# Nanobody mutants against muconolactone Delta-isomerase

The target was muconolactone Delta-isomerase from Actinomycetes.

Target sequence: MTSHFIVQIELAAPDDLSAETLVSLRAQETVRARELAEAGALIRLWRIPTRWANIGLWAADDEAALRSTLDSLPLRSLMTITISPVVRHPSDPDGDCNQRTDQR

Starting nanobody, numbered sequentially along the chain: QVQLVESGGSLVQPGGSLRLSCAASGRTSIVLAMGWFRQAPGKEREFVAAIRLSDGKTNYADSAKGRFTLSRDNTKNTVYLQMNSLKPDDTAVYYCAAALAVVGLREERRYRYWGQGTQVTVSS

Backbone model:
């Protein structure tokens, strides 16, 4: 059974992190995020426009699995993470037409 | 890129035991779970067992439960499938597979990297 989570990530670089290292880590983050999307773990990702932060919709078998997935992100050591488990709301305008787990 | 190499496939008598190994190399840090699938001649490939590399939690197909044990050695990037009480119906090519996330590990489509397979034959 696959569970879904809203994950809010706030990032901050320490003062002693070089610009070159940060550029490299951000590039690795992009690659890893693509891999996780292809694997079905990262479903949606939105940038928060006023700060270095994002909100995403994630899938995992349970919260421990989600945390291990998030721990694999190259920028993990810079992150403060908030996880909110979610389920479909009856009023979701994308209701049953988007929930075909057996077909995916 | 991740490479997987299985070993340990052999001919054994019914009731016997075998231990399969799967060693991962390359970008192993992106692998969060490993699984075993098998394919008998003329049949579809089917799930056997999977293990989550971070916490060692396992998941077994009904046909394997109680007879097979999947374990890991993260220092060697290797997983082991101990197969006991083998039956002729266990005859198959066994494939190791690696998943980049822990989502739906019974499903073949969730596994990005695959080994070449190792033959297990259970015959009197």
């Amino acid at each position: 059974m696959t569970s879904h989570f809203i994950v809010q990530i706030e990032l901050a670089a320490p003062d002693d992190l070089s610009a070159e290292t940060l550029v490299s880590l951000r590039a690795q983050e992009t690659v890893r995020a693509r891999e996780l999307a292809e694997a079905g773990a990262l479903i949606r990702l939105w940038r928060i426009p006023t700060r270095w932060a994002n909100i995403g919709l994630w899938a995992a078998d349970d919260e421990a699995a989600l945390r291990s997935t998030l721990d694999s992100l190259p920028l993990r050591s810079l992150m403060t993470i908030t996880i909110s488990p979610v389920v479909r709301h009856p009023s979701d305008p994308d209701g049953d037409c988007n929930q075909r787990t057996d077909q995916r | 890129q991740v490479q997987l190499v299985e070993s340990g496939g052999s001919l054994v008598q019914p009731g016997g035991s075998l231990r399969l190994s799967c060693a991962a190399s390359g970008r192993t840090s992106i692998v969060l779970a490993m699984g075993w699938f098998r394919q008998a001649p003329g049949k579809e490939r089917e799930f056997v067992a999977a293990i989550r590399l971070s916490d060692g939690k396992t998941n077994y197909a009904d046909s394997a439960k109680g007879r097979f044990t999947l374990s890991r050695d993260n220092t060697k990037n290797t997983v082991y499938l101990q197969m006991n009480s083998l039956k002729p119906d266990d005859t198959a090519v066994y494939y190791c597979a690696a998943a980049l996330a822990v989502v739906g590990l019974r499903e073949e489509r969730r596994y990005r990297y695959w080994g070449q397979g190792t033959q297990v034959t259970v015959s009197s």

All structures and binding outcomes here were computed, and none was measured in an experiment.

## CDR2 at the target's Asp62

The first mutation was Arg52 to Trp, in the binder's CDR2, where the arginine formed a salt bridge with the target's Asp62. When it was introduced into the starting design, predicted binding was greatly weakened. The mutant could not be placed reliably on the target. Tryptophan cannot pair with a carboxylate as arginine does, and its rigid ring may also have been hard to accommodate.

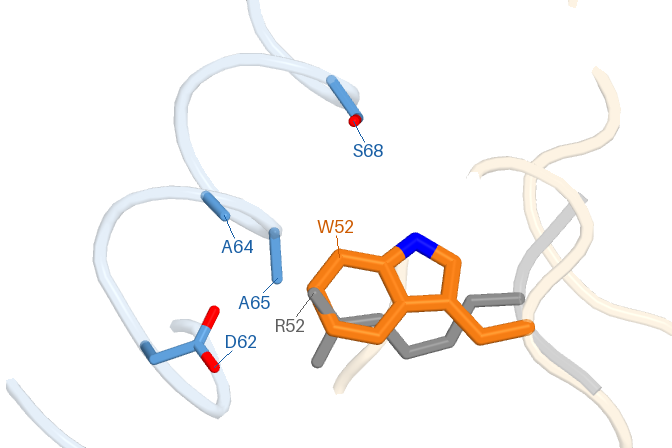
Arg52 to Trp near the target's Asp62, Ala64, Ala65 and Ser68, with the old side chain in gray, the new one in orange and target residues in blue. Here and below, any dashes link polar atoms that lie close in one sampled model; the text counts only contacts that most of the models share.

## The middle of CDR3

Glu107 to Asn changed a binder residue that had no lasting contact with the target. The modeled complex suggested that this mutation did not change binding relative to the starting design. Asparagine found no steady partner either, so the negative charge appeared to matter little here. The mutation was not kept.

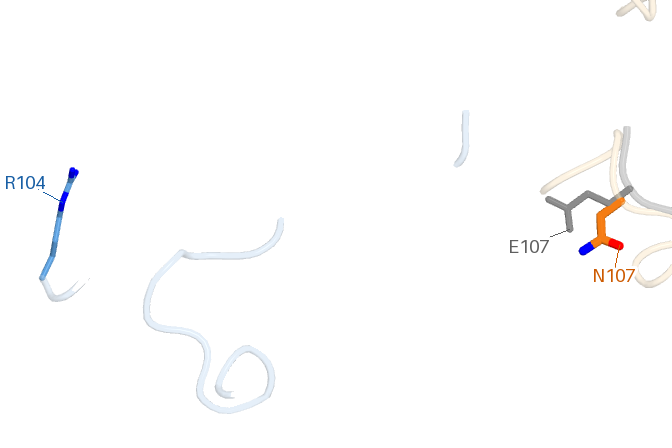
Glu107 to Asn, shown with the target's Arg104.

Ala101 to Asp replaced a small binder side chain that lay lightly against the target's Leu36, Ala39, Ala41 and Thr69. For this mutant, predicted binding was much lower than for the starting design. No dependable binding pose emerged. The alanine probably sat in a tight, mostly nonpolar space, where aspartate would add bulk and bury a charge with nothing to balance it.

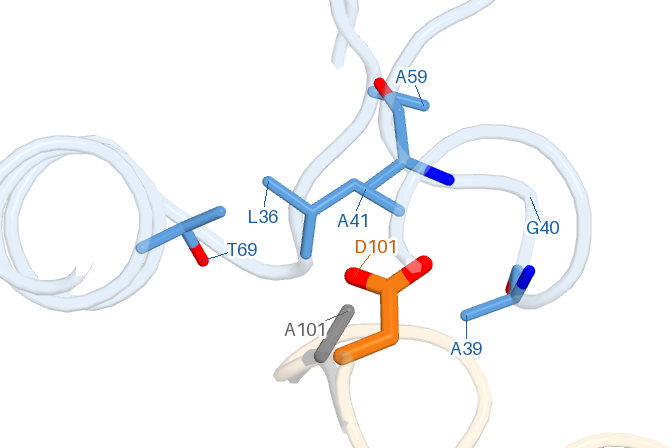
Ala101 to Asp, laid onto the earlier design's pose, with the target's Leu36, Ala39, Gly40, Ala41, Ala59 and Thr69.

Two positions along, Val103 to Lys altered the binder residue that packed against the target's Ala41, Ala59 and Ala60. With lysine introduced, predicted binding was sharply weakened, and the model settled on no clear arrangement of the two proteins. A patch of alanines offers methyl groups for hydrophobic packing, which likely suited compact valine far better than a long, charged side chain.

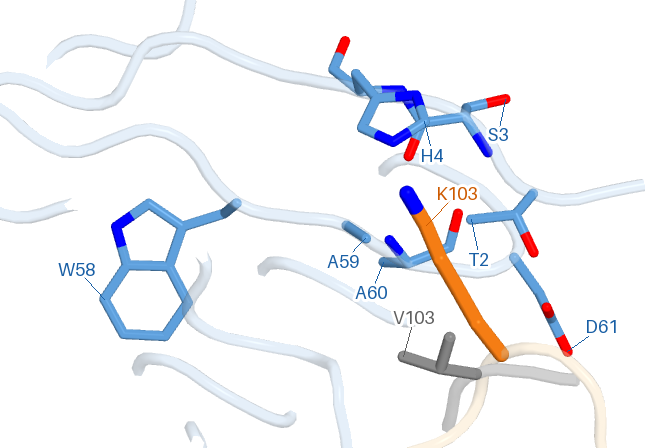
Val103 to Lys, laid onto the earlier design's pose, with the target's Thr2, His4, Trp58, Ala59, Ala60 and Asp61.

Val103 to Ala shortened the side chain facing those same three target alanines. The modeled complex suggested that this loosened binding compared with the starting design, though less severely than lysine had. Ala103 reached only Ala59, and a new salt bridge between the binder's Arg112 and the target's Glu38 did not make up the difference. Together, the two mutants implied that the site needed a nonpolar side chain large enough to span the patch.

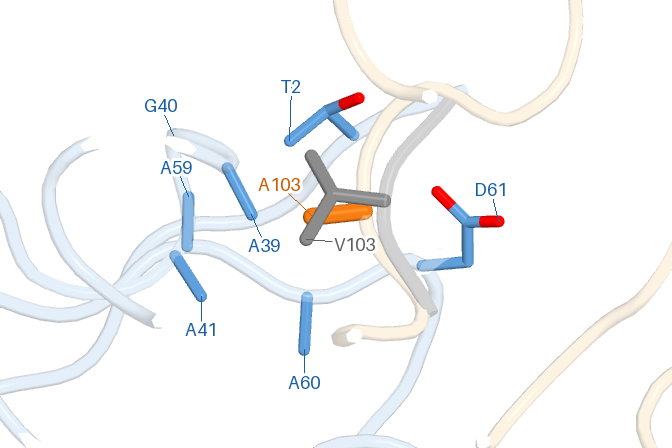
Val103 to Ala, shown with the target's Thr2, Gly40, Ala41, Ala59, Ala60 and Asp61.

Leu105 to Phe enlarged a binder residue that only grazed the target's Asp61. Computed binding was lower for this mutant, so the starting design remained the best design so far. Phenylalanine made the same glancing contact. The ring gained no packing, but the contacts did not explain why it did worse.

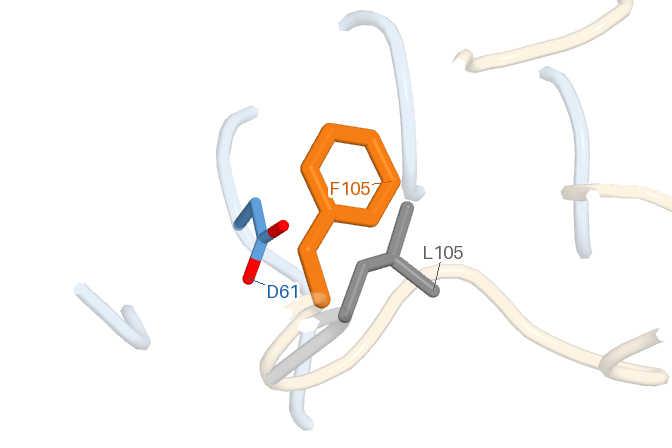
Leu105 to Phe, shown with the target's Asp61.

## Serines in CDR1 and CDR2

Ser29 to Lys fell in the binder's CDR1, at a position with no persistent target contact. When it was introduced into the starting design, predicted binding was improved, and the mutant became the best design so far. Lysine made no persistent contact either, leaving the gain without a direct explanation. A longer-range attraction to the target's acidic residues or a shift in the loop's preferred shape was possible.

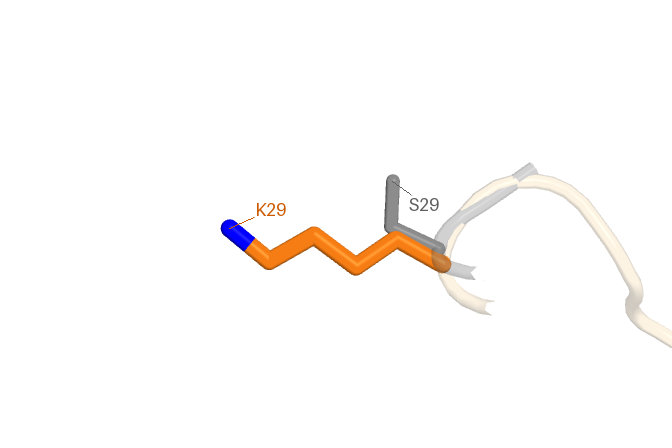
Ser29 to Lys, with no target residue close enough to be drawn.

In CDR2, Ser54 to Gly removed a binder side chain that brushed the target's Ser68. The model suggested that this loosened binding relative to the best design so far, which now carried Lys29. Gly54 had no steady contact, although the binder's Leu32 picked up packing against the target's Ser72. The lost contact was a light one, so glycine's extra backbone freedom may also have contributed by making the loop less ordered.

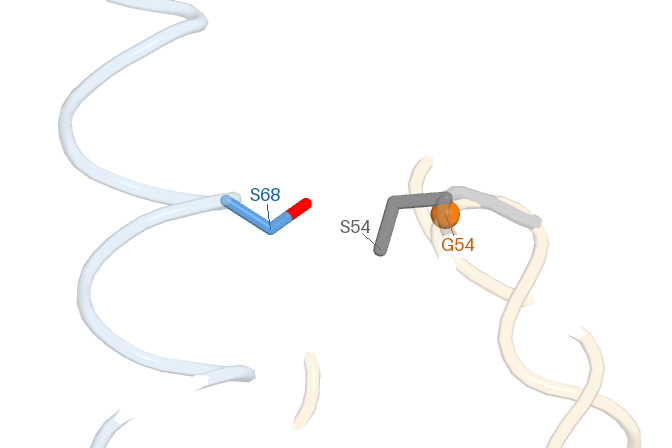
Ser54 to Gly, shown with the target's Ser68.

## CDR3 along the target's Ala39 and Asp61

Arg110 to Pro replaced a binder residue that hydrogen-bonded to the backbone of the target's Ala39. For this mutation, predicted binding was higher, and it joined Lys29 in the best design so far. Proline itself only skimmed Ala39. However, the neighboring Arg109 now formed hydrogen bonds to the backbone of the target's Ala37 and Glu38 and packed against Ala39. Proline restricts backbone rotation, and it may have held this stretch of CDR3 in a shape that fitted the end of the target's helix.

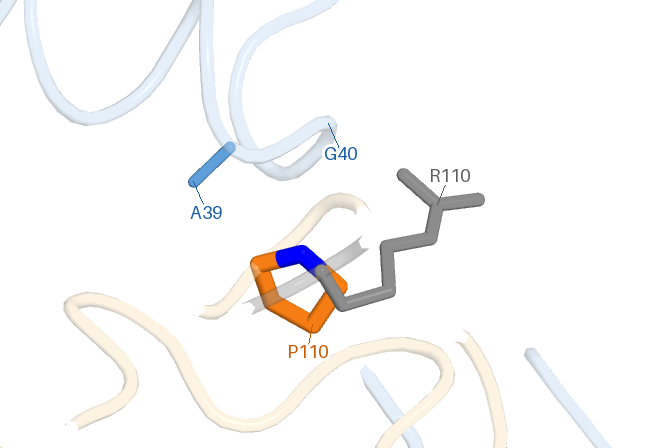
Arg110 to Pro, shown with the target's Ala39 and Gly40.

Ala101 to Phe returned to the binder alanine that had rested lightly against the target's Leu36, Ala39, Ala41 and Thr69. When this mutation was introduced into the best design so far, predicted binding was greatly weakened. As with aspartate, no trustworthy pose was found. Since a charged and a hydrophobic replacement both fared badly, lack of room was the simplest shared explanation. Light contact at this position had apparently not meant that there was space to fill.

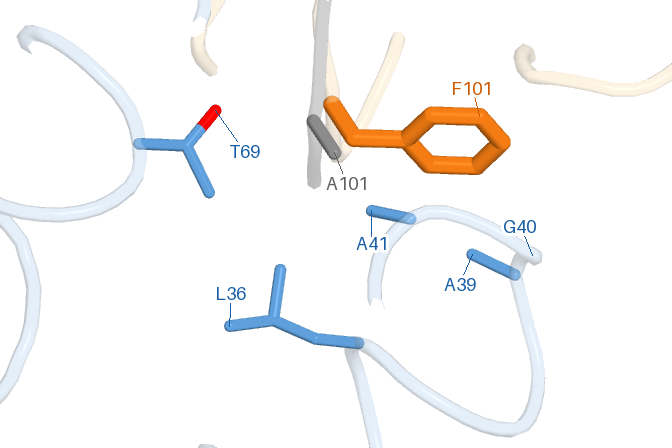
Ala101 to Phe, shown with the target's Leu36, Ala39, Gly40, Ala41 and Thr69.

Val102 to Pro changed a binder residue that packed against the target's Asp61 and Ala65 and shared a backbone-to-backbone hydrogen bond with Asp61. The modeled complex suggested that the mutation tightened binding, and it was carried forward with Lys29 and Pro110. Proline retained the hydrogen bond and the packing on Ala65 but no longer packed on Asp61. With no contact added, the benefit plausibly came from stiffening the loop in its bound shape. Proline lacks an amide hydrogen, but its carbonyl can still accept a hydrogen bond.

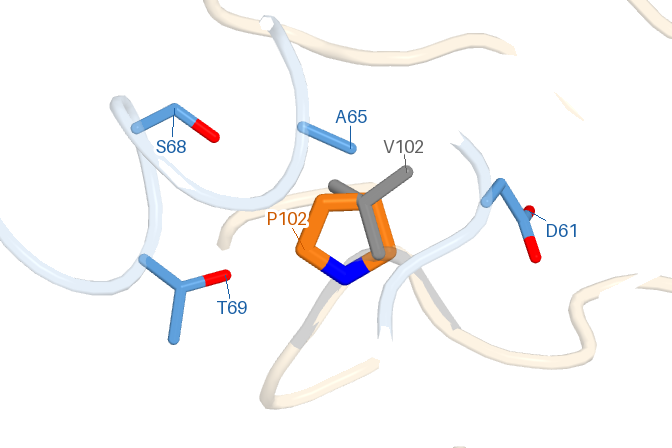
Val102 to Pro, shown with the target's Asp61, Ala65, Ser68 and Thr69.

Pro110 to Gly took away the binder proline that just reached the target's Ala39. For this mutant, predicted binding was lower than for the best design so far, and proline stayed. Gly110 had no stable contact, and the effects spread along the binder's loop. Arg109 lost its hydrogen bonds to the backbone of the target's Ala37 and Glu38, and Val103 stopped packing against the target's Gly40. This supported the idea that position 110 mattered mainly by shaping CDR3, with rigid proline doing so better than either arginine or glycine.

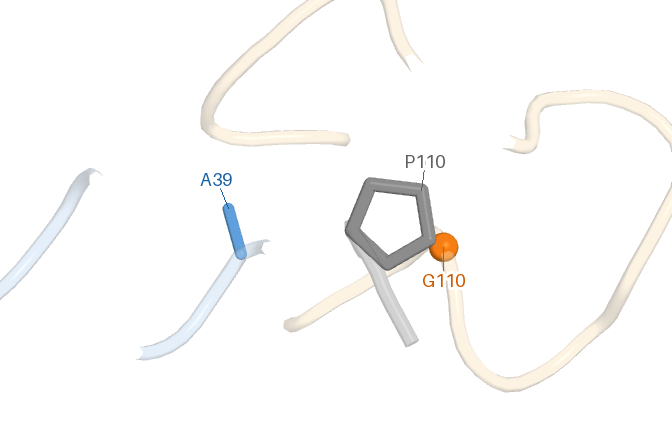
Pro110 to Gly, shown with the target's Ala39.

## CDR1 against the target's helices

Arg27 to Asn removed the binder arginine that formed a salt bridge with the target's Glu35. When it was introduced into the best design so far, predicted binding was essentially unchanged, and the mutation was not adopted. Asparagine made no regular contact with the target. The salt bridge thus seemed to contribute little, as is common for ion pairs exposed to water.

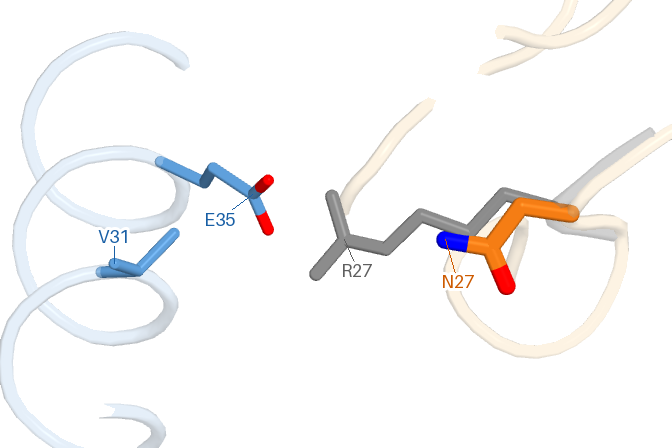
Arg27 to Asn, shown with the target's Val31 and Glu35.

Ile30 to Pro altered a binder residue whose backbone hydrogen-bonded to the target's Arg32. The model suggested no real change in binding from the best design so far, so isoleucine was retained. Proline preserved the hydrogen bond, while the binder's Leu32 lost its packing on the target's Thr69. A contact made through the backbone probably depended little on the side chain, and a proline in this loop brought no net benefit.

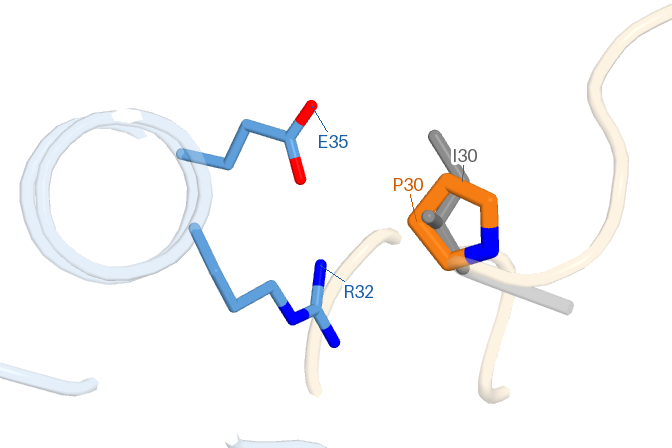
Ile30 to Pro, shown with the target's Arg32 and Glu35.

Leu32 to Gln put a polar side chain where the binder's leucine packed against the target's Thr69 and Ser72. Predicted binding for this mutant was far lower than for the best design so far. Glutamine formed a hydrogen bond to the target's Ser68, but the packing was gone. Although threonine and serine carry hydroxyl groups, this face of the helix seemed to favor a nonpolar partner. One hydrogen bond, which water could equally supply, was likely poor compensation.

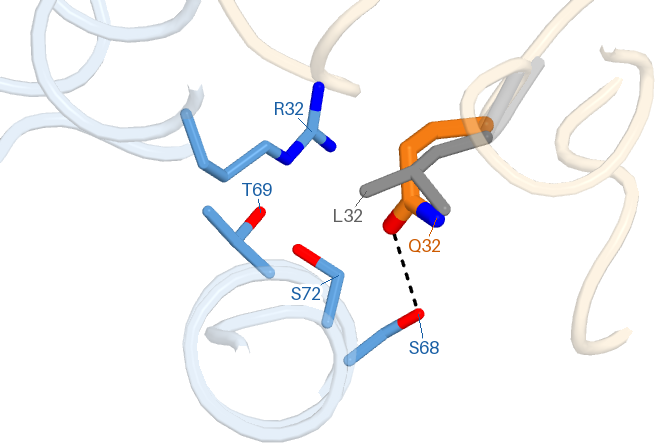
Leu32 to Gln, shown with the target's Arg32, Ser68, Thr69 and Ser72.

## CDR3 beside the target's Ala37 to Gly40

Arg109 to Ile replaced the binder residue that hydrogen-bonded to the backbone of the target's Ala37 and Glu38 and packed against Ala39 and Gly40. With this mutation in the best design so far, predicted binding stayed about the same, and arginine was kept. Isoleucine made only faint contact with Glu38 and Ala39, and the salt bridge from the binder's Arg112 to Glu38 disappeared. The contacts did not explain why these losses cost so little. The result did suggest that the benefit of Pro110 had not rested on Arg109's hydrogen bonds alone.

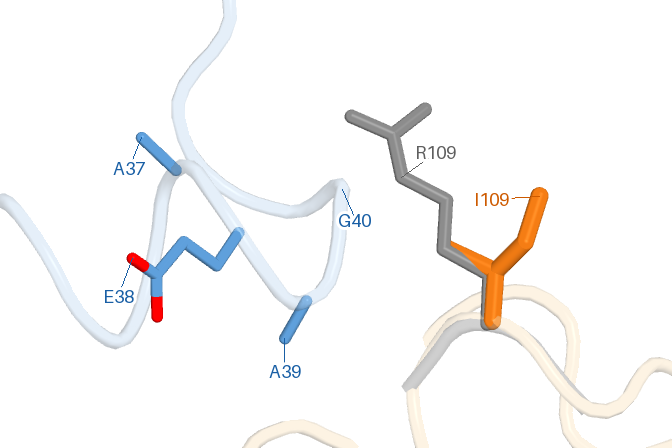
Arg109 to Ile, shown with the target's Ala37, Glu38, Ala39 and Gly40.

## The whole interface

The best design overall carried Ser29 to Lys, Val102 to Pro and Arg110 to Pro. It was predicted to bind far better than the starting design, with a well-defined interface.

Final sequence: QVQLVESGGSLVQPGGSLRLSCAASGRTKIVLAMGWFRQAPGKEREFVAAIRLSDGKTNYADSAKGRFTLSRDNTKNTVYLQMNSLKPDDTAVYYCAAALAPVGLREERPYRYWGQGTQVTVSS

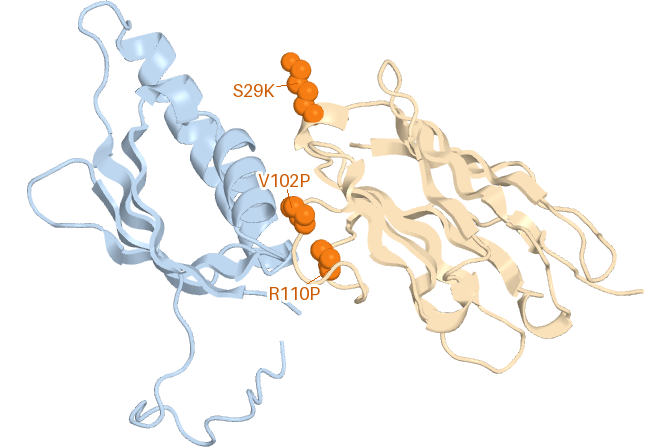
The final complex, with the target in pale blue, the binder in pale orange and the side chains that differ from the start as orange spheres.

The predictions favored a CDR3 that fitted closely against the target's small, nonpolar residues. The binder needed a very small side chain at position 101, where alanine outdid both larger replacements. It needed a compact hydrophobic one at 103, where valine finally contacted the target's Thr2, Gly40, Ala41, Ala59 and Ala60. Prolines were favored at 102 and 110, probably for shaping the loop, and the backbone at 102 and 104 hydrogen-bonded to the target's Asp61.

Outside CDR3, the models favored the binder's hydrophobic Leu32 against the target's Thr69 and Ser72, and its positively charged Arg52 opposite the target's Asp62, which also paired with the binder's Lys57 in the final complex. Lysine was preferred to serine at binder position 29, for reasons that remained unclear. Binder positions 27, 30, 107 and 109 each tolerated the one replacement tried, even where salt bridges or hydrogen bonds were lost.

The changes the predictions argued against in the binder were added bulk at 101, a charged or undersized side chain at 103, a polar one at 32, an aromatic ring at 52 or 105, and glycine at 54 or 110.